# Designing a nanobody against a DUF4442 domain-containing protein

The target is a DUF4442 domain-containing protein from a Gammaproteobacteria bacterium.

Target sequence: MLPAGATLFSLFLGWYAPYSGTIRARLEALEPGFARVVLRDRRGVRNHLKSIHAIALINLGEIATGLAVLSTLPGNMRGIVLGLNAEYLKKARGKLTASAKFELPAKIDDNTPCQARTDIVDEAGEVVAIIRADWLIGYKKQL

Starting nanobody, numbered sequentially along its chain: EVQLVESGGGLVQAGGSLRLSCVASGITISNRFMAWYRQPPGNERDWVATIWGGMIVYADSVKGRFTVSRDNAKNTLYLQMNSLEPEDTATYYCWDNSDRIWGQGTLVTVSS

Folding the sequences together gives this model.
Amino acid sequence: MLPAGATLFSLFLGWYAPYSGTIRARLEALEPGFARVVLRDRRGVRNHLKSIHAIALINLGEIATGLAVLSTLPGNMRGIVLGLNAEYLKKARGKLTASAKFELPAKIDDNTPCQARTDIVDEAGEVVAIIRADWLIGYKKQL
Amino acid sequence: EVQLVESGGGLVQAGGSLRLSCVASGITISNRFMAWYRQPPGNERDWVATIWGGMIVYADSVKGRFTVSRDNAKNTLYLQMNSLEPEDTATYYCWDNSDRIWGQGTLVTVSS
């Protein structure tokens, strides 16, 4: 069961600053609606085939897309991640970069579905994985 | 009403230092997503640095020279700028993402 969306990514934000969680990802850029996160190839994130583990790629993409979504939300909005989808295109080796850009939909109701995406690239600029995050965003309850 | 007021800009020689302040009112800045931007004369506004909770991230052009900090007791966000170059000449703006508020800006001019 997923916790409430903003709460989940707030936990990642707290862990990300001093430590990058299990994968030790580093945040390189963060602006409203944009995040760039880097993962270095090391034994702690490799599978038996000497490629970076699929779970590490999903986590990297989740961090980048989640930061992109949450960084664009004003204080009177909230969001919850509903799901993640990964497509693996190439064996992932070396330094990996996940960049995600997210813009608010033009019209936002109580619960508006939207998606954030990152194409994780290697040092040659080739896409090794595509991570898609499905979100539900909306305004916080007024009291 | 939420307001951000920048100060500390001025004329400084290349290689010099300045500390910019962004004093907030109407909000408590602790843990909030805030950022510094700058707009060089005749150019678009550029991202300088972001602070959000315990995270601080810098643009490559200022990394190692600029430091962001916040003083929760004074409700103030700081930008310490060292080793200033003429290319750092710009109006510097403080941004609060939660309320989407800009300050009015403070001009920094770096002369050779």

All structures and binding outcomes here are computed predictions, not experimental measurements.

## Trial 1

The binder takes alanine in place of Phe33 in CDR1 and threonine in place of Val57 in CDR2. Phe33 rests against target Leu30, Glu31, Pro32 and Ser71, and Val57 against target Leu27, Glu28 and Ala29.

The prediction for this pair against the target: strongly unfavorable. No reliable binding arrangement emerges, perhaps because both mutations remove nonpolar surface. The starting design remains the baseline.

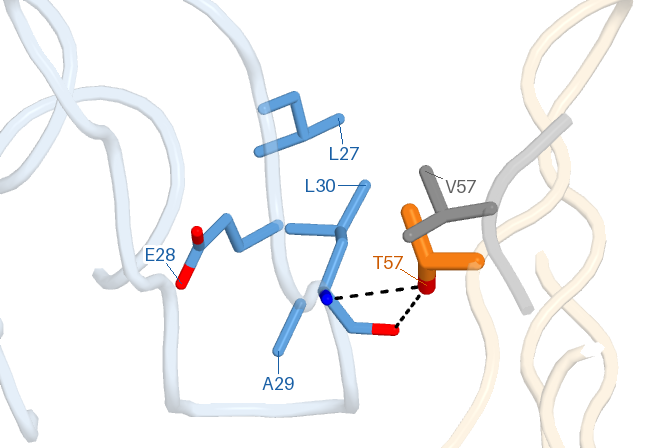
Threonine (orange) in place of binder Val57 (gray), beside target Leu27, Glu28, Ala29 and Leu30 (blue). These views use one predicted model apiece and draw its polar contacts as dashes; only those that persist from model to model count as bonds in the text.

## Trial 2

Leucine goes in place of both Phe33 and CDR3's Asn97. Both original residues touch target Pro32, and Asn97 hydrogen-bonds to the backbone of target Ser71.

This variant's predicted binding is far weaker than the baseline's, and its placement is uncertain. A leucine side chain cannot make the asparagine's hydrogen bond, which may contribute.

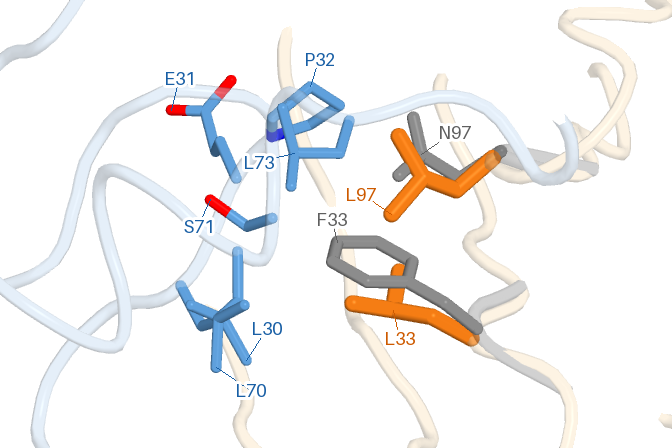
Leucines in place of binder Phe33 and Asn97, overlaid on the baseline pose near target Pro32 and Ser71.

## Trial 3

Aspartate goes in place of both Gly53 and Ser98. Gly53 has no lasting target contact, while Ser98 forms a backbone-to-backbone hydrogen bond with target Gly75.

These mutations leave the nanobody a stronger predicted binder, and both enter the baseline. Asp98 keeps the hydrogen bond and also packs against target Gly75, while binder Met55 gains contact with target Leu30. The added packing may help, though Asp53, itself without a steady contact, could act through loop shape.

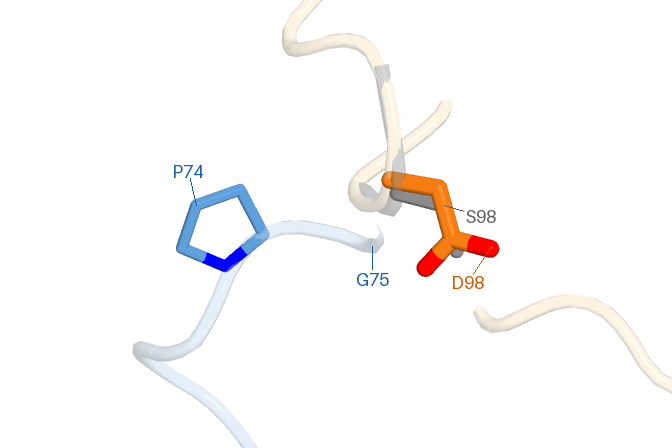
Aspartate in place of binder Ser98, beside target Pro74 and Gly75.

## Trial 4

The binder receives tryptophan in place of Asn97, which contacts target Pro32 and Ser71, and serine in place of Asp98, which meets target Gly75.

With these in place, modelled binding is far weaker than for the baseline, with no dependable pose. Serine merely restores the starting residue, so suspicion falls mainly on tryptophan, probably too bulky for the asparagine's site.

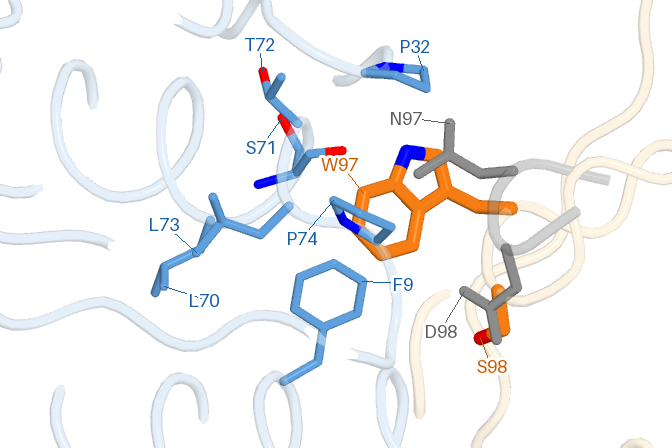
Tryptophan and serine in place of binder Asn97 and Asp98, near target Pro32, Ser71 and Pro74.

## Trial 5

Next come tyrosine in place of Phe33 and alanine in place of Gly54. The phenylalanine lies against target Glu31, Pro32 and Ser71; the glycine has no steady partner.

The predicted effect on binding is strongly negative, and the new contacts cannot be assigned. The added hydroxyl may crowd the interface, or CDR2 may need the backbone angles that glycine allows.

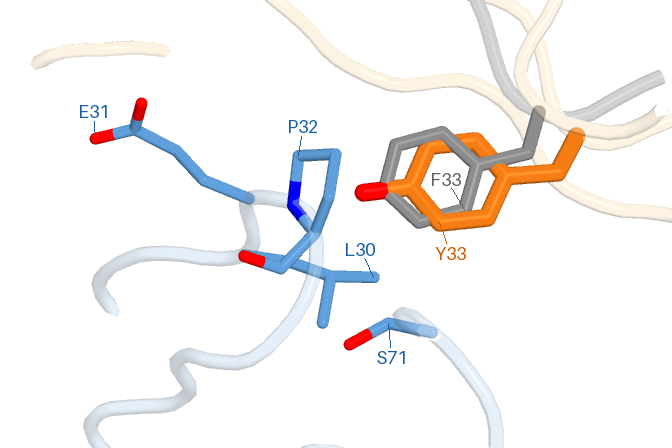
Tyrosine in place of binder Phe33, beside target Leu30, Glu31, Pro32 and Ser71.

## Trial 6

This trial puts glutamate in place of Thr50 and alanine in place of Arg100. Thr50 touches target Leu30 and hydrogen-bonds to its backbone; Arg100 bonds to the backbone of target Thr72.

With these mutations, the binder is expected to grip the target much worse. No clear pose results. Alanine cannot reproduce the arginine's bond, and glutamate may be too long and charged for the threonine's site.

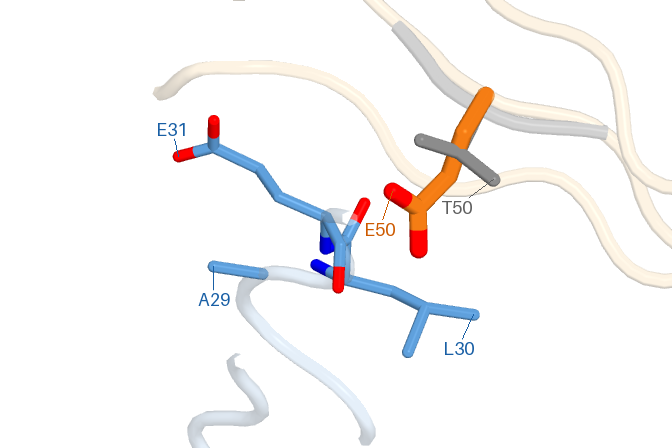
Glutamate in place of binder Thr50, overlaid on the baseline pose near target Ala29, Leu30 and Glu31.

## Trial 7

The mutations are leucine in place of Met55 and threonine in place of Asn97. Met55 touches target Phe12, Leu27 and Leu30, while Asn97 bridges target Pro32 and Ser71.

The computed verdict on this pairing: strongly unfavorable. Leu55 now meets target Phe9, and Thr97 only grazes target Pro32, without the bond to Ser71. The binder appears to shift, possibly because threonine is too short to anchor CDR3.

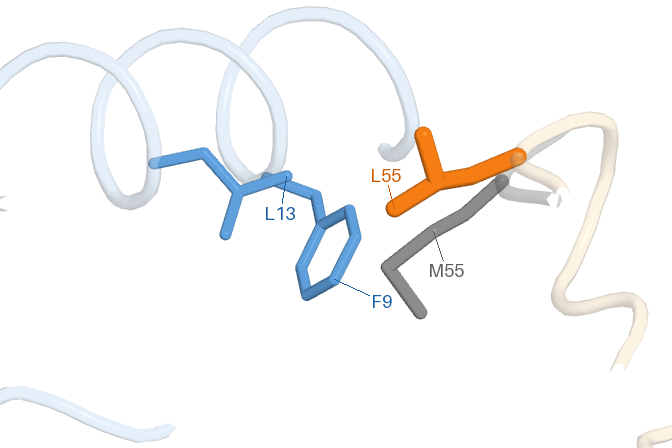
Leucine in place of binder Met55 near target Phe9 and Leu13, with the baseline binder overlaid on the variant's pose.

## Trial 8

The binder takes leucine in place of Phe33 and proline in place of Arg100. The ring contacts target Glu31, Pro32 and Ser71, and the arginine bonds to target Thr72.

Binding of this variant is predicted to fall far below the baseline's, and no trustworthy arrangement is found. Proline donates no hydrogen bond and restricts the backbone, so it plausibly disturbs CDR3.

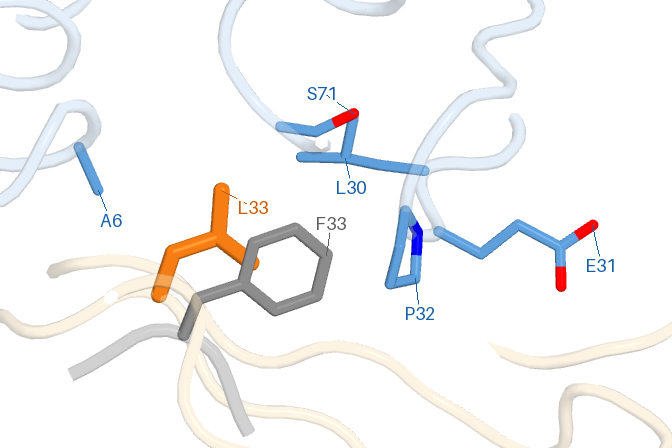
Leucine in place of binder Phe33, near target Leu30, Glu31, Pro32 and Ser71.

## Trial 9

Leucine in place of Phe33 now comes with alanine in place of Asp98. Phe33 covers target Glu31, Pro32 and Ser71, and Asp98 sits against target Gly75.

The pair leaves the nanobody about an equally good predicted binder, and the baseline stands. Leu33 retains target Pro32 and Ser71, and Ala98 keeps the backbone bond without the packing. Binder Asn97 gains target Thr72, while binder Met55 loses target Leu30. Position 33 apparently needs no aromatic ring, which points to the partner mutations in trials 2 and 8.

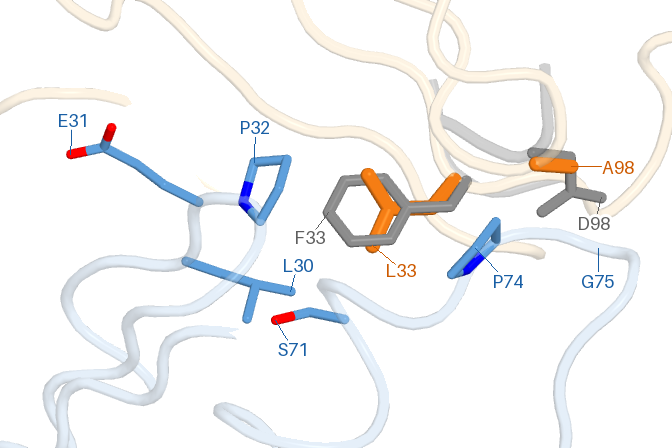
Leucine and alanine in place of binder Phe33 and Asp98, near target Pro32, Ser71 and Gly75.

## Trial 10

Leucine goes in place of both Phe33 and Met55. The first touches target Glu31, Pro32 and Ser71, the second target Phe12, Leu27 and Leu30.

With both leucines in place, predicted binding is stronger than for the baseline, and both are carried forward. Leu33 contacts target Pro32 and Ser71, Leu55 keeps target Leu27, and binder Val57 gains target Leu30. Each leucine reaches less of the target, so contacts alone do not explain the gain. A better fit is possible, but neither mutation can be credited separately.

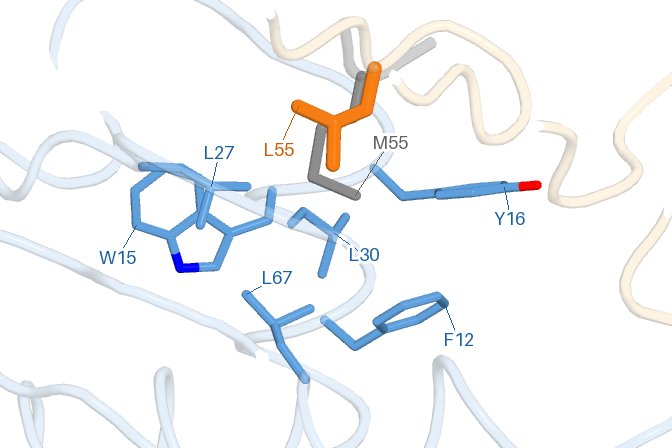
Leucine in place of binder Met55, near target Phe12, Tyr16, Leu27 and Leu30.

## Trial 11

CDR3 receives glycine in place of Asp98, the partner of target Gly75, and asparagine in place of Asp99, which has no stable target contact.

The modelled effect on binding is strongly negative. Gly98 preserves the backbone bond but loses the packing, and Asn99 finds no steady partner. So small a contact change hardly explains the drop; greater loop flexibility or the loss of two negative charges may matter.

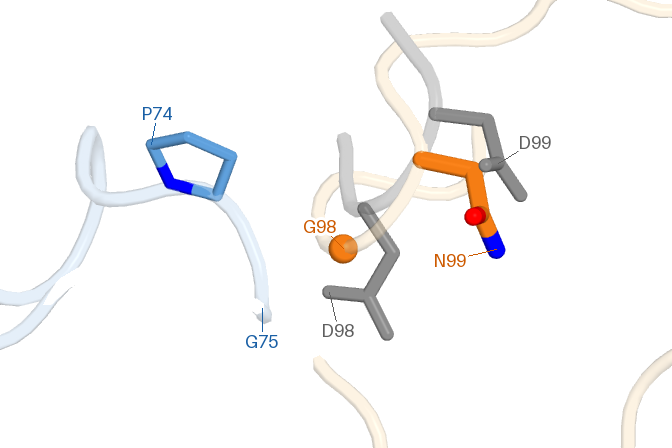
Glycine and asparagine in place of binder Asp98 and Asp99, near target Pro74 and Gly75.

## Trial 12

CDR1 receives serine in place of Asn31 and asparagine in place of Arg32. Neither original residue consistently touches the target.

With these mutations, the binder is predicted to grip far worse, and its position is unresolved. The contacts offer no explanation, though these residues might support the loop that presents Leu33.

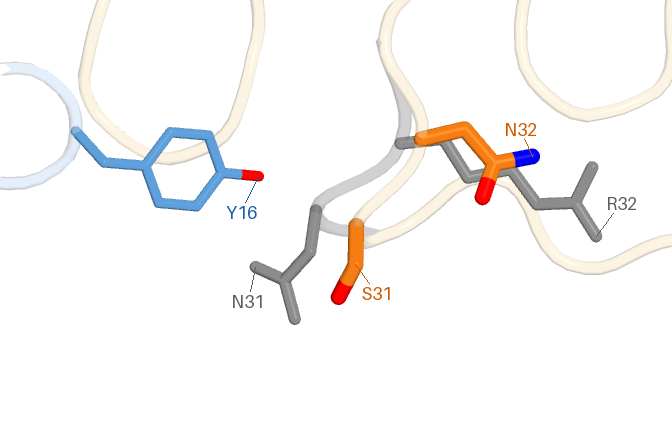
Serine and asparagine in place of binder Asn31 and Arg32, overlaid on the baseline pose near target Tyr16.

## Trial 13

This variant carries serine in place of Gly54, which lacks a steady contact, and glutamine in place of Arg100, which bonds to target Thr72.

The forecast against the target: strongly unfavorable, with no reliable pose. Glutamine can donate hydrogen bonds but is shorter and uncharged, so it may substitute poorly. Losing the glycine could also strain CDR2.

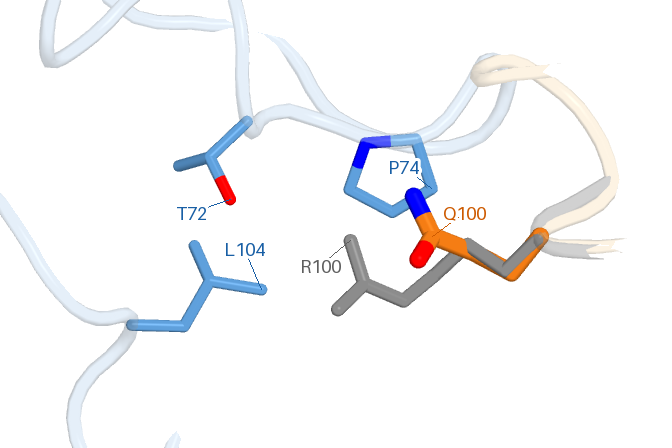
Glutamine in place of binder Arg100, overlaid on the baseline pose near target Thr72, Pro74 and Leu104.

## Trial 14

The binder takes alanine in place of Leu33, which touches target Pro32 and Ser71, and methionine in place of Arg100, the partner of target Thr72.

This variant's computed binding is far weaker than the baseline's, and its contacts are uncertain. Alanine may leave a gap, while methionine offers length without arginine's hydrogen-bond donors.

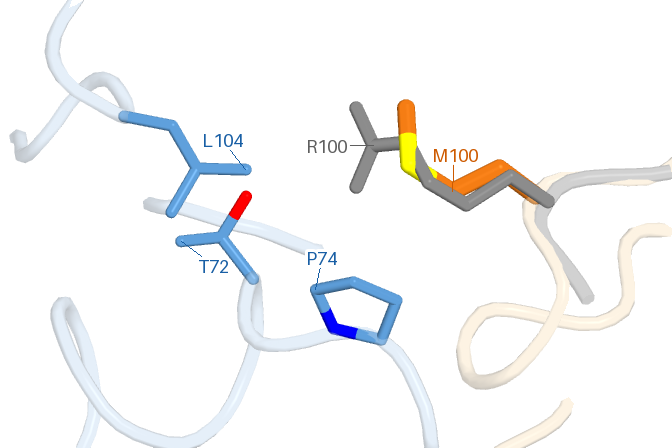
Methionine in place of binder Arg100, overlaid on the baseline pose near target Thr72, Pro74 and Leu104.

## Trial 15

CDR2 receives serine in place of Thr50 and tryptophan in place of Val57. Thr50 both touches and hydrogen-bonds to target Leu30; Val57 lies on target Leu27, Ala29 and Leu30.

The mutations leave the nanobody a much weaker predicted binder, with no convincing placement. Serine keeps the hydroxyl but loses a methyl group, and tryptophan may be too large to lie against this target strand.

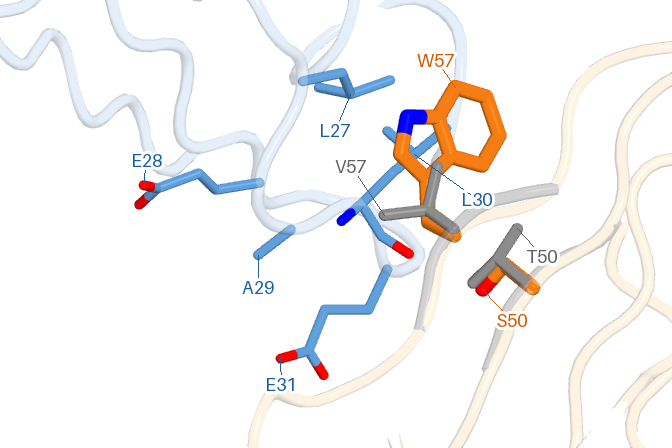
Serine and tryptophan in place of binder Thr50 and Val57, overlaid on the baseline pose along target Leu27 to Glu31.

## Trial 16

The mutations are leucine in place of Asn31, which has no regular target partner, and asparagine in place of Asp98, which meets target Gly75.

With these in place, expected binding is weaker than for the baseline. Asn98 keeps both bond and packing, Leu31 makes no steady contact, and binder Asn97 gains target Thr72. These contacts do not account for the decline; lost charge or an altered CDR1 might.

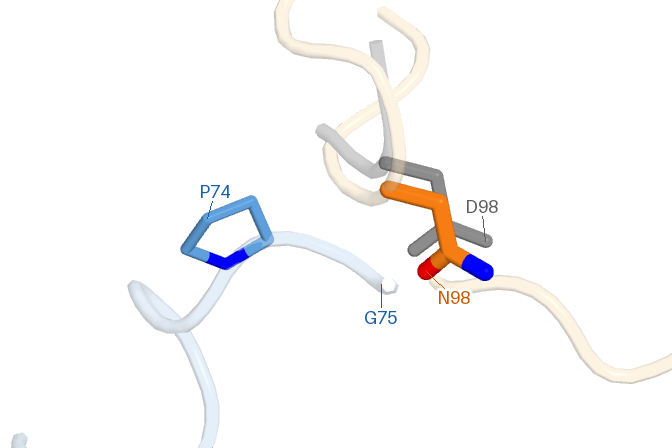
Asparagine in place of binder Asp98, beside target Pro74 and Gly75.

## Trial 17

The binder receives arginine in place of Gly54 and tyrosine in place of Arg100. Of the original pair, only Arg100 steadily engages the target, at the Thr72 backbone.

The predicted effect on binding is strongly negative, and no dependable complex emerges. CDR2 may tolerate a side chain at 54 poorly, or the rigid tyrosine may miss the arginine's hydrogen bond.

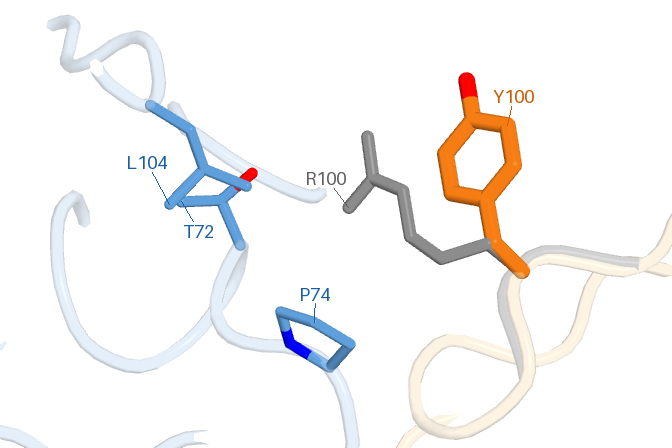
Tyrosine in place of binder Arg100, overlaid on the baseline pose near target Thr72, Pro74 and Leu104.

## What this target wants from a binder

The best design comes from trial 10, with aspartate in place of Gly53 and Ser98, and leucine in place of Phe33 and Met55. It is predicted to bind better than the starting nanobody, with moderate confidence in the modelled interface.

Final sequence: EVQLVESGGGLVQAGGSLRLSCVASGITISNRLMAWYRQPPGNERDWVATIWDGLIVYADSVKGRFTVSRDNAKNTLYLQMNSLEPEDTATYYCWDNDDRIWGQGTLVTVSS

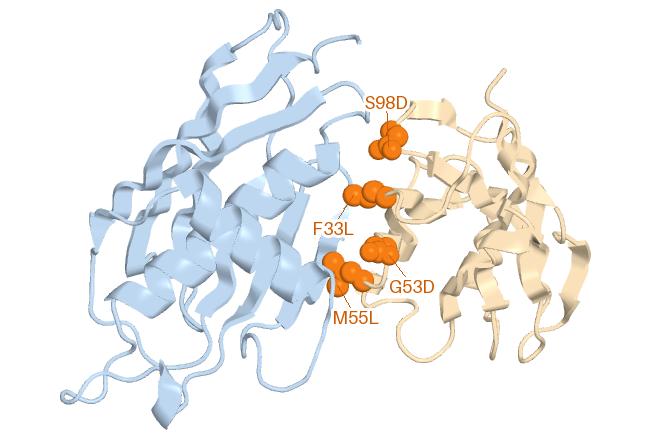
The whole final complex, with the target pale blue, the binder pale orange and side chains that differ from the start as orange spheres.

The predictions favor nonpolar packing along the target strand from Leu27 to Glu31 and around target Pro32 and Ser71. On the binder, this means leucine or phenylalanine at 33, a compact valine at 57, and leucine at 55 when paired with Leu33. Binder Trp47, Trp52 and Trp95 add packing, and Tyr37 hydrogen-bonds to target Glu31, although no trial varies these four.

They also favor hydrogen bonds to the target's backbone: from binder Thr50 to target Leu30, Asn97 to target Ser71 and Leu73, Asp98 to target Gly75, and Arg100 to target Thr72. This suggests small polar side chains at 50 and 97 and a long donor at 100. Position 98 bonds through its own backbone, with aspartate adding packing.

Variants fare poorly in the predictions when they carry alanine or tyrosine at 33, or replace binder Thr50, Val57, Asn97 or Arg100. The same holds for binder Asn31, Arg32, Gly54 and Asp99, so a residue without steady contacts is not necessarily free to change. Because every trial pairs two mutations, these are changes to avoid provisionally, with their individual costs still uncertain.